Biochemist: Which surface of the target, a phage XkdN-like protein from Bacillota, does this 88-residue minibinder cover?

Target: MSQVYGPLTLPSGKVIKFRNPTGLDRMNVTQMVPMDQDNVVTGSLLINLYVQAKVVTEVDGKVPDPNYKNLFNEWNDMDVQYYQAVHSEMFGMTEAKMADAKEKAAFLLGNSTSTDGFSSQSLASAPSTDGSASTAI

Starting binder: SNEEAKIKQLTKILIEVAQFLADKGYLDSPKQRESVAKQIVKLLRSKGMTSKTILEIVEKAVKVVAKHFGKEKMEGILDAVKEVLAAQ

Here is the predicted structure of the unmutated complex.
Amino acid sequence: MSQVYGPLTLPSGKVIKFRNPTGLDRMNVTQMVPMDQDNVVTGSLLINLYVQAKVVTEVDGKVPDPNYKNLFNEWNDMDVQYYQAVHSEMFGMTEAKMADAKEKAAFLLGNSTSTDGFSSQSLASAPSTDGSASTAI
Amino acid sequence: SNEEAKIKQLTKILIEVAQFLADKGYLDSPKQRESVAKQIVKLLRSKGMTSKTILEIVEKAVKVVAKHFGKEKMEGILDAVKEVLAAQ
């Protein structure tokens, strides 16, 4: 199920709604961003920016242009930064989430071994469905 | 403080960037790591960070990513950043 979040009021008063980002969103955006060794840091940031734009579903009650690469062209910079901060807090891979993922991976690998051949932490082994991303890139 | 919050945000961003670059093979050779280090320093300087703060951010990010992507690549990035900063 696609979940829509908002309204989110940006610093300028602009009001947006946005949906969950998916791995497909990131894959499609990554394919569109040309990269070589000399710009890979900037290219990585551009991928994040385009995913954030792609998932915006409403701006001031209207559906935005499907060409999401142009979404932020007319936004003031503080609105973009504010939305990025909200997006990263909701969907970003934090240090805590990375540590949890590492612990879950070690548990899965360890419990498939010969200690007793029995998985006792099926709850802890379950794949996340809450939109916490393993890195899609 | 506002500076601490900015450092924390930039560290999160750099963790994500480093994970992507490692996964895509952009950190596999010493020359690639040098190229990325120059780009990271340039980016963080454009955000107004001093050499001390840049090193702090990179050290924090490398520590997190090294737990998941192998210590050699991440220590190599940190060493390259140190060299870029020393050359400035």
């Amino acid at each position: 199920m696609s979940q829509v979040y908002g309204p989110l009021t940006l610093p300028s008063g602009k009001v947006i709604k946005f949906r969950n980002p998916t791995g497909l969103d990131r894959m499609n955006v990554t394919q569109m961003v040309p990269m070589d060794q000399d710009n890979v840091v900037t290219g990585s940031l551009l991928i994040n920016l385009y995913v954030q734009a792609k998932v915006v579903t409403e701006v001031d009650g209207k559906v935005p242009d499907p060409n999401y690469k142009n979404l932020f062209n007319e936004w003031n910079d503080m609105d973009v930064q504010y939305y990025q901060a909200v997006h990263s807090e909701m969907f970003g891979m934090t240090e805590a989430k990375m540590a949890d993922a590492k612990e879950k991976a070690a548990f899965l690998l360890g419990n498939s071994t010969s200690t007793d051949g029995f998985s006792s932490q099926s709850l802890a082994s379950a794949p996340s469905t809450d939109g916490s991303a393993s890195t899609a890139i | 403080s506002n500076e601490e919050a900015k450092i924390k945000q930039l560290t999160k961003i750099l963790i994500e960037v480093a994970q992507f670059l490692a996964d895509k093979g952009y950190l596999d050779s010493p020359k690639q790591r040098e190229s990325v280090a120059k780009q990271i320093v340039k980016l963080l300087r454009s955000k107004g960070m001093t050499s001390k703060t840049i090193l702090e951010i990179v050290e924090k990010a490398v520590k997190v990513v090294a737990k998941h992507f192998g210590k050699e690549k991440m220590e190599g990035i940190l060493d390259a950043v140190k060299e870029v900063l020393a050359a400035q």

Structural biologist: Its three helices cover a loop, the partly hydrophobic helix following it, and another helical stretch bearing methionines and charged residues. All structures and binding effects here are computed, so treat them as plausible estimates rather than measurements.

Biochemist: What does the binder replacement H68->Y do?

Structural biologist: This mutant is expected to be a stronger binder and becomes the running best. In helix 3, histidine lies against target M98 and K102. Tyrosine keeps both, reaches A99 and hydrogen-bonds to E95, suggesting that its longer, hydroxyl-tipped side chain suits this partly polar patch.

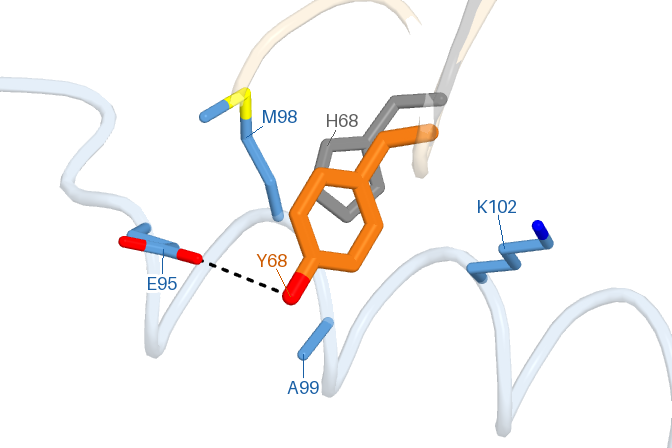
H68->Y by target E95, M98, A99 and K102, with the old binder overlaid on the new pose (old side chain gray, new orange, target blue). The close-ups each come from a single predicted structure, whose polar contacts are dashed; the text counts only contacts that most of the models share.

Biochemist: And I13->Q + Q19->L?

Structural biologist: A stronger binder is expected, so both helix 1 replacements carry forward. Position 13 only grazes the target either way. Leucine meets target M93 and M98 as glutamine does, and probably matches their greasy side chains better, though the credit cannot be divided.

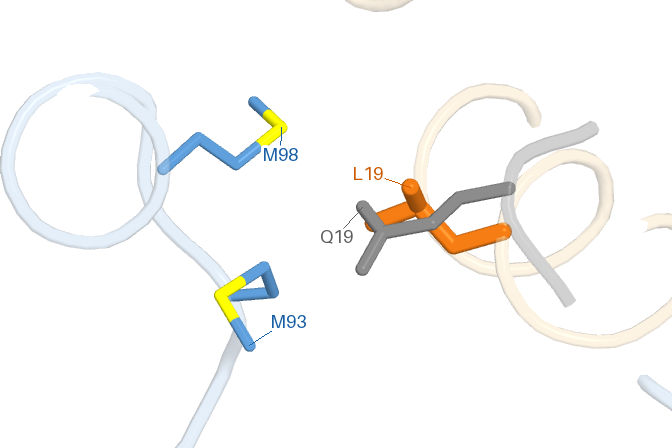
Q19->L beside target M93 and M98.

Biochemist: What about V17->N + Q39->L?

Structural biologist: Expect a far weaker binder. Binder V17 rests on target V41, S44 and L45, while Q39, in binder helix 2, hydrogen-bonds to the target backbone at Q37, V40 and V41. Swapping their polarities could spoil both sites, but the mutant cannot be placed reliably.

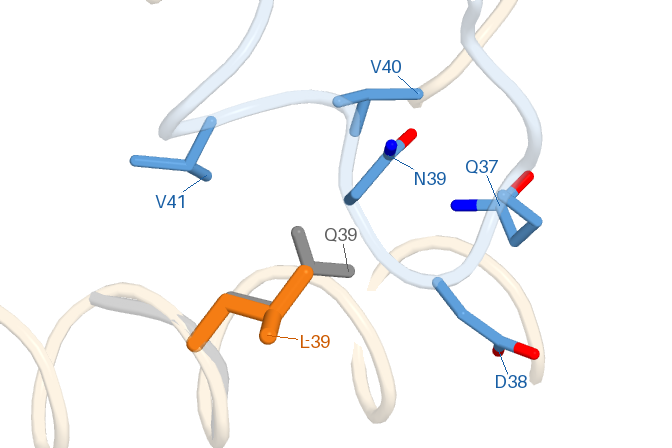
Q39->L overlaid on the earlier design's pose, by target Q37 through V41.

Biochemist: How does V17->L + Y26->S fare?

Structural biologist: It is expected to be a weaker binder. Of valine's three target partners, leucine keeps only V41. In the binder's loop, serine hydrogen-bonds to target Q37 but gives up tyrosine's packing against Q37 and V40. Either loss could matter.

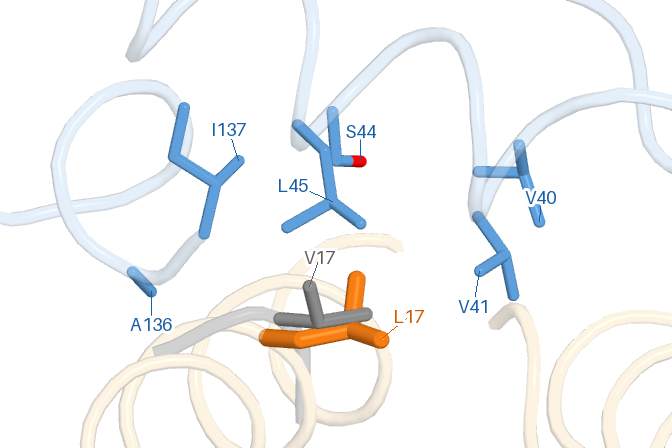
V17->L near target V40, V41, S44 and L45.

Biochemist: And V17->I + Y26->L, at the same positions?

Structural biologist: A much weaker binder is expected. Isoleucine loses target S44, and leucine only brushes Q37 and V40, without the backbone hydrogen bond. As in the previous mutant, binder F20 and Q32 also lose interactions, hinting at a wider disturbance.

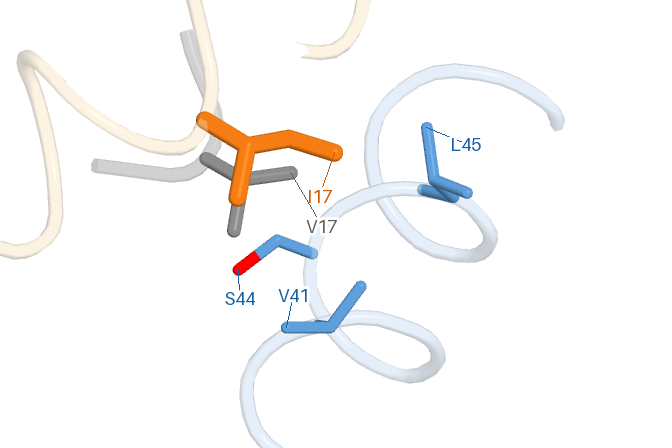
V17->I with target V41, S44 and L45.

Biochemist: What does Q39->V do alone?

Structural biologist: It is expected to make a far weaker binder. No trustworthy pose emerges, but valine's side chain cannot hydrogen-bond, so I infer that glutamine's grip on the target backbone anchors the interface.

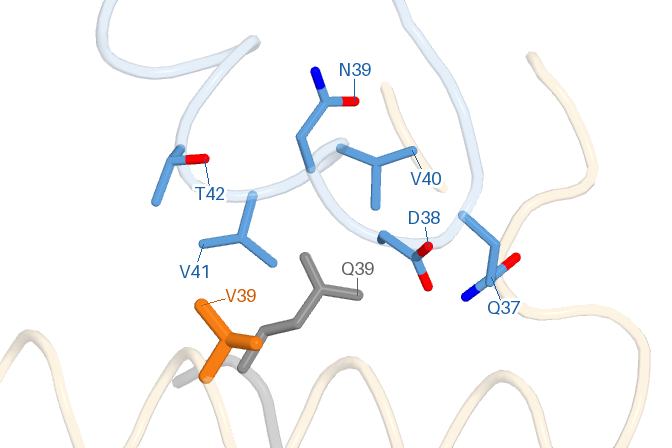
Q39->V beside target Q37 through T42.

Biochemist: How about Q39->T + V64->I?

Structural biologist: This too is expected to be a much weaker binder. Threonine touches target V41 but, although polar, seems too short to make glutamine's bonds. Binder S35 also loses its bond to target Q37. Position 64, in helix 3, meets target E95 with either residue.

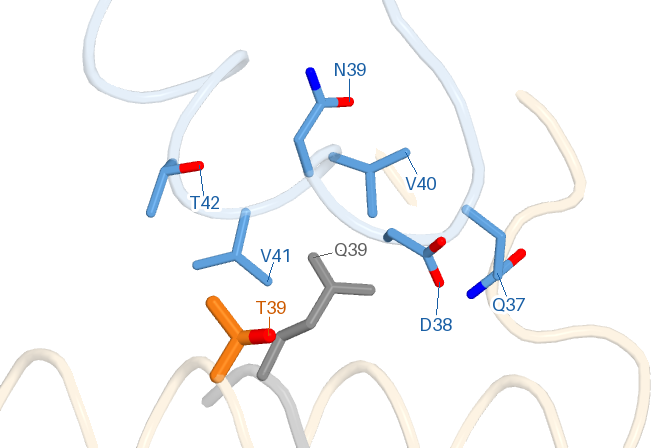
Q39->T beside target Q37 through T42.

Biochemist: What happens with Y68->W?

Structural biologist: The expectation is a weaker binder. Tryptophan lies on target M98 and A101, giving up A99, K102 and the hydrogen bond to E95. Tyrosine's shape and hydroxyl apparently count for more than ring size.

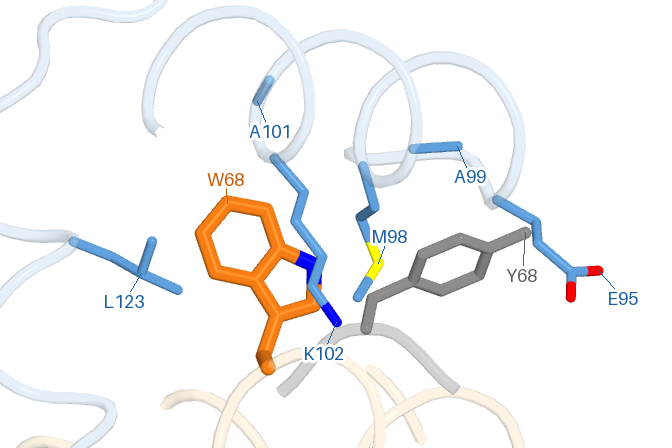
Y68->W among target E95, M98, A99, A101 and K102.

Biochemist: And Q9->F + A22->L?

Structural biologist: This pair is expected to give a stronger binder and becomes the running best. In helix 1, glutamine only skims target Q84, whereas phenylalanine lies against Q81 and Q84, plausibly burying more surface. Binder Q13 also settles against target L45. Position 22 makes no lasting target contact either way, but could contribute indirectly.

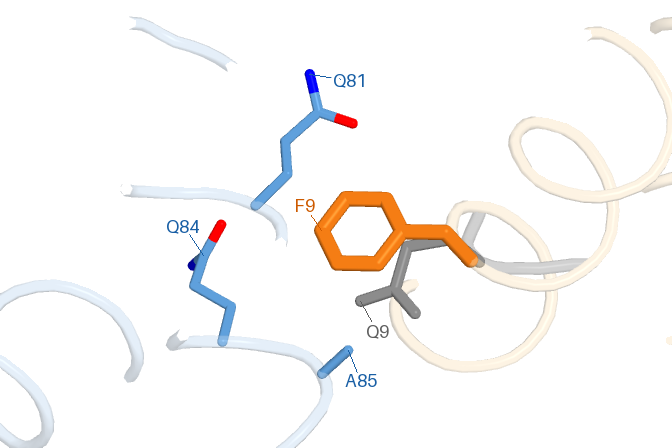
Q9->F near target Q81, Q84 and A85.

Biochemist: What of F20->Q + Q39->I?

Structural biologist: Expect a far weaker binder. In binder helix 1, F20 covers target M35, S44 and I47. Glutamine keeps S44 and bonds to N48, but abandons both hydrophobic partners. Isoleucine touches target D38 and V41 without the backbone bonds, so both replacements may hurt.

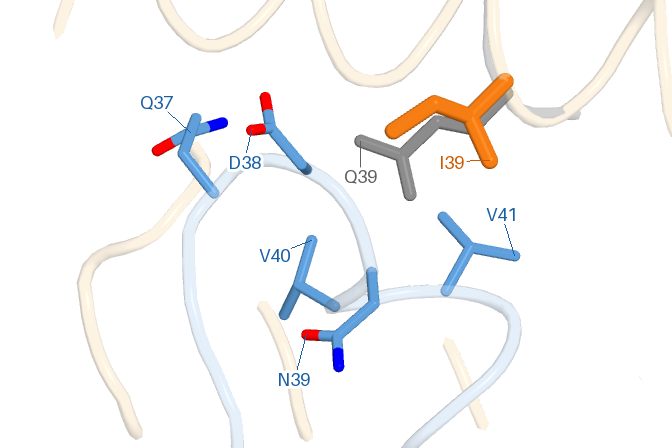
Q39->I alongside target Q37 through V41.

Biochemist: How does K67->W compare?

Structural biologist: It is expected to be a weaker binder than the running best. This helix 3 position keeps its backbone hydrogen bond to target K102 and gains contact with P127. However, target E95 loses both lysine's salt bridge and its bond to binder Y68, which probably outweighs that gain.

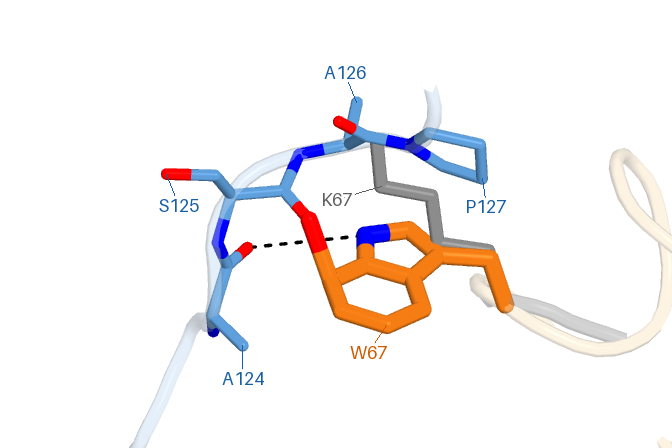
K67->W near target A124 through P127, with the old binder overlaid on the new pose.

Biochemist: And F20->K + K67->M?

Structural biologist: A far weaker binder is expected. Lysine at 20 trades the ring's packing for a positive charge near target R26, presumably a repulsive one. Uncharged methionine cannot keep the salt bridge to target E95.

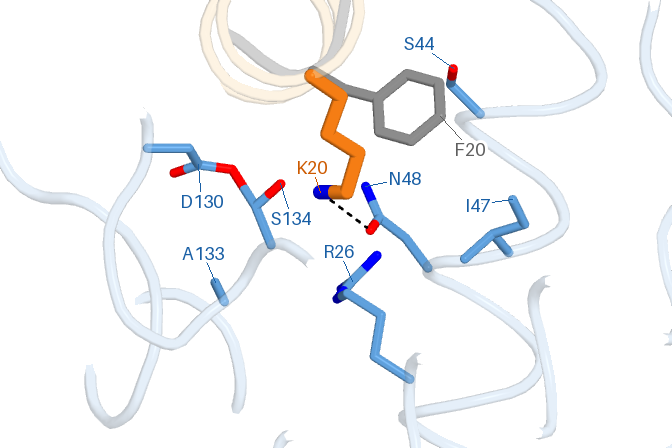
F20->K with target R26, S44, I47 and N48.

Biochemist: What about E16->T + L21->F?

Structural biologist: That mutant is expected to be a weaker binder. In helix 1, threonine loses glutamate's hydrogen bond to target N48, while phenylalanine adds target V41 to leucine's contact with V40. Packing also grows elsewhere, so the contacts do not clearly explain the result.

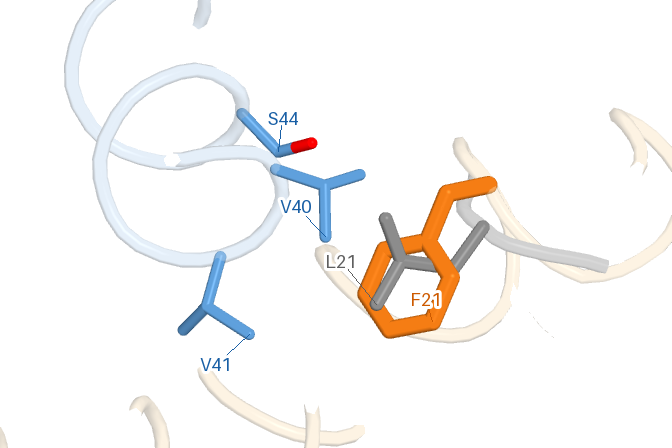
L21->F by target V40, V41 and S44, with the old binder overlaid on the new pose.

Biochemist: How does F9->K + L19->Q do?

Structural biologist: Here a weaker binder is expected. Lysine hydrogen-bonds to target Q81 in place of the ring's packing on Q81 and Q84. Glutamine still meets target M93 and M98, but offers them a polar amide. Less hydrophobic burial at either site may be responsible.

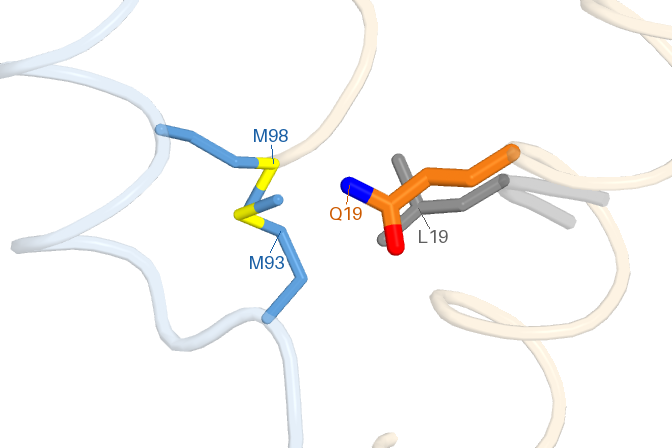
L19->Q beside target M93 and M98.

Biochemist: And Y26->N + Q39->Y?

Structural biologist: It is expected to be a far weaker binder. The replacements remove the ring resting on target V40 and the amide holding the target backbone. Tyrosine may be too bulky at 39, but the pose is too uncertain to tell.

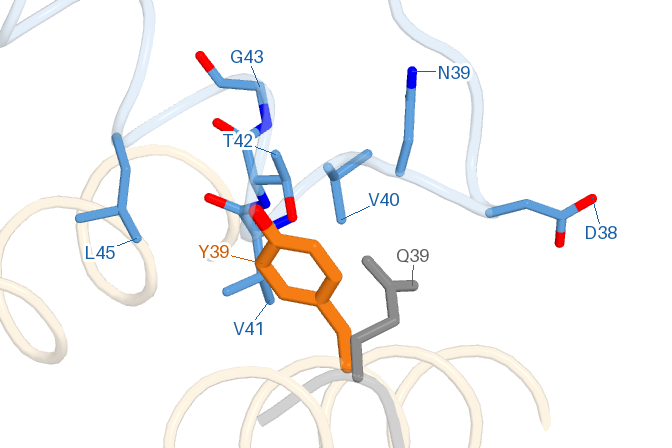
Q39->Y overlaid on the earlier design's pose, near target D38 through G43 and L45.

Biochemist: What comes of E16->D + Y26->K?

Structural biologist: Predicted binding is essentially unchanged, and the running best stays. The shorter aspartate loses the bond to target N48, while lysine preserves contact with target V40, perhaps through its hydrocarbon stem. Unless the effects cancel, neither that bond nor a ring at 26 seems essential.

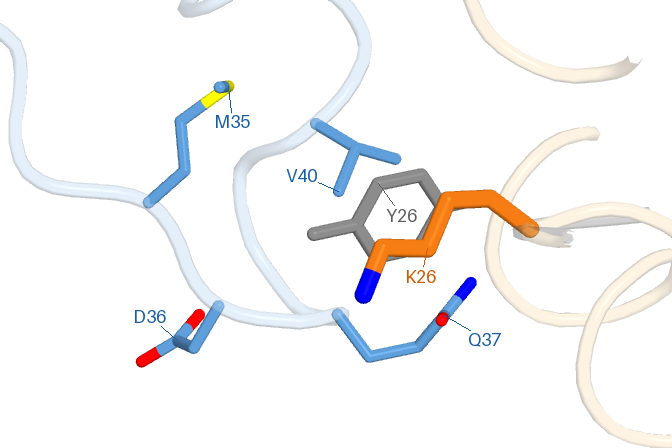
Y26->K near target M35, D36, Q37 and V40.

Biochemist: And F9->K + K12->S?

Structural biologist: Expect a weaker binder. Lysine at 9 again exchanges ring packing for a bond to target Q81. One helical turn away, serine loses binder K12's salt bridge to target E89. Their separate costs are unknown.

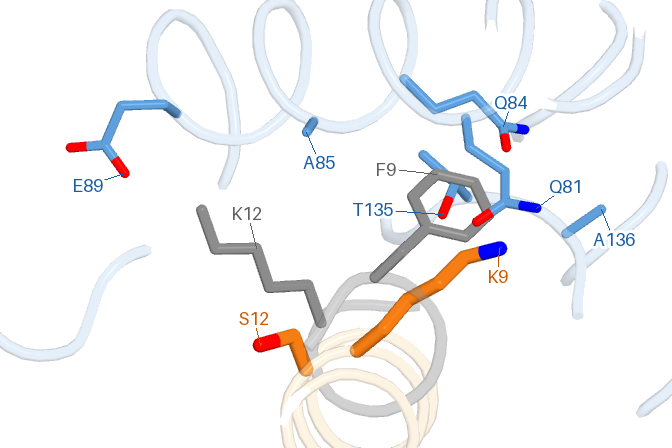
F9->K + K12->S with target Q81, Q84, A85 and E89.

Biochemist: Which design ranks highest overall?

Structural biologist: The one carrying Q9->F + I13->Q + Q19->L + A22->L + H68->Y. It is expected to be a far stronger binder than the start, and its interface is predicted with confidence.

Its sequence: SNEEAKIKFLTKQLIEVALFLLDKGYLDSPKQRESVAKQIVKLLRSKGMTSKTILEIVEKAVKVVAKYFGKEKMEGILDAVKEVLAAQ

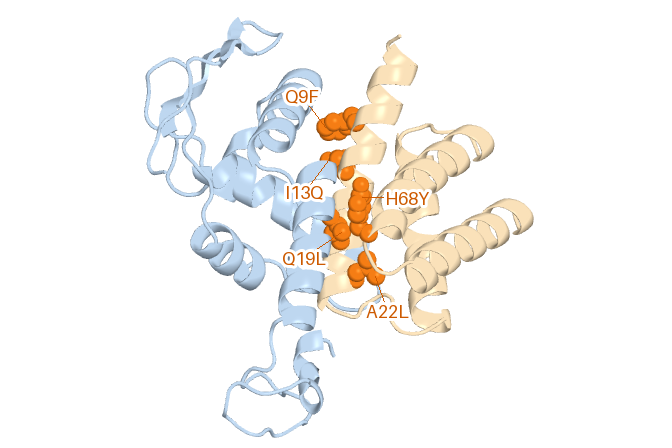
The whole final complex, target pale blue and binder pale orange, with side chains that differ from the start as orange spheres.

Biochemist: So what does this target want from a binder?

Structural biologist: The predictions favor glutamine at binder position 39, bonding to the backbone of target Q37, V40 and V41, along with tyrosine at 68 and lysine at 67, both engaging target E95. Single replacements support all three.

Paired replacements suggest, less firmly, a small hydrophobic valine at 17 against target V41, S44 and L45, phenylalanine at 20 over M35 and I47, leucine at 19 by M93 and M98, and phenylalanine at 9 on Q81 and Q84. Lysine at 12 may help opposite target E89, and position 26 seems to accept a long side chain that reaches V40.

Above all, the predictions argue against losing the amide at 39. They also disfavor tryptophan at 67 or 68 and, more tentatively, larger or polar residues at 17 and polar or charged ones at 9, 19 and 20.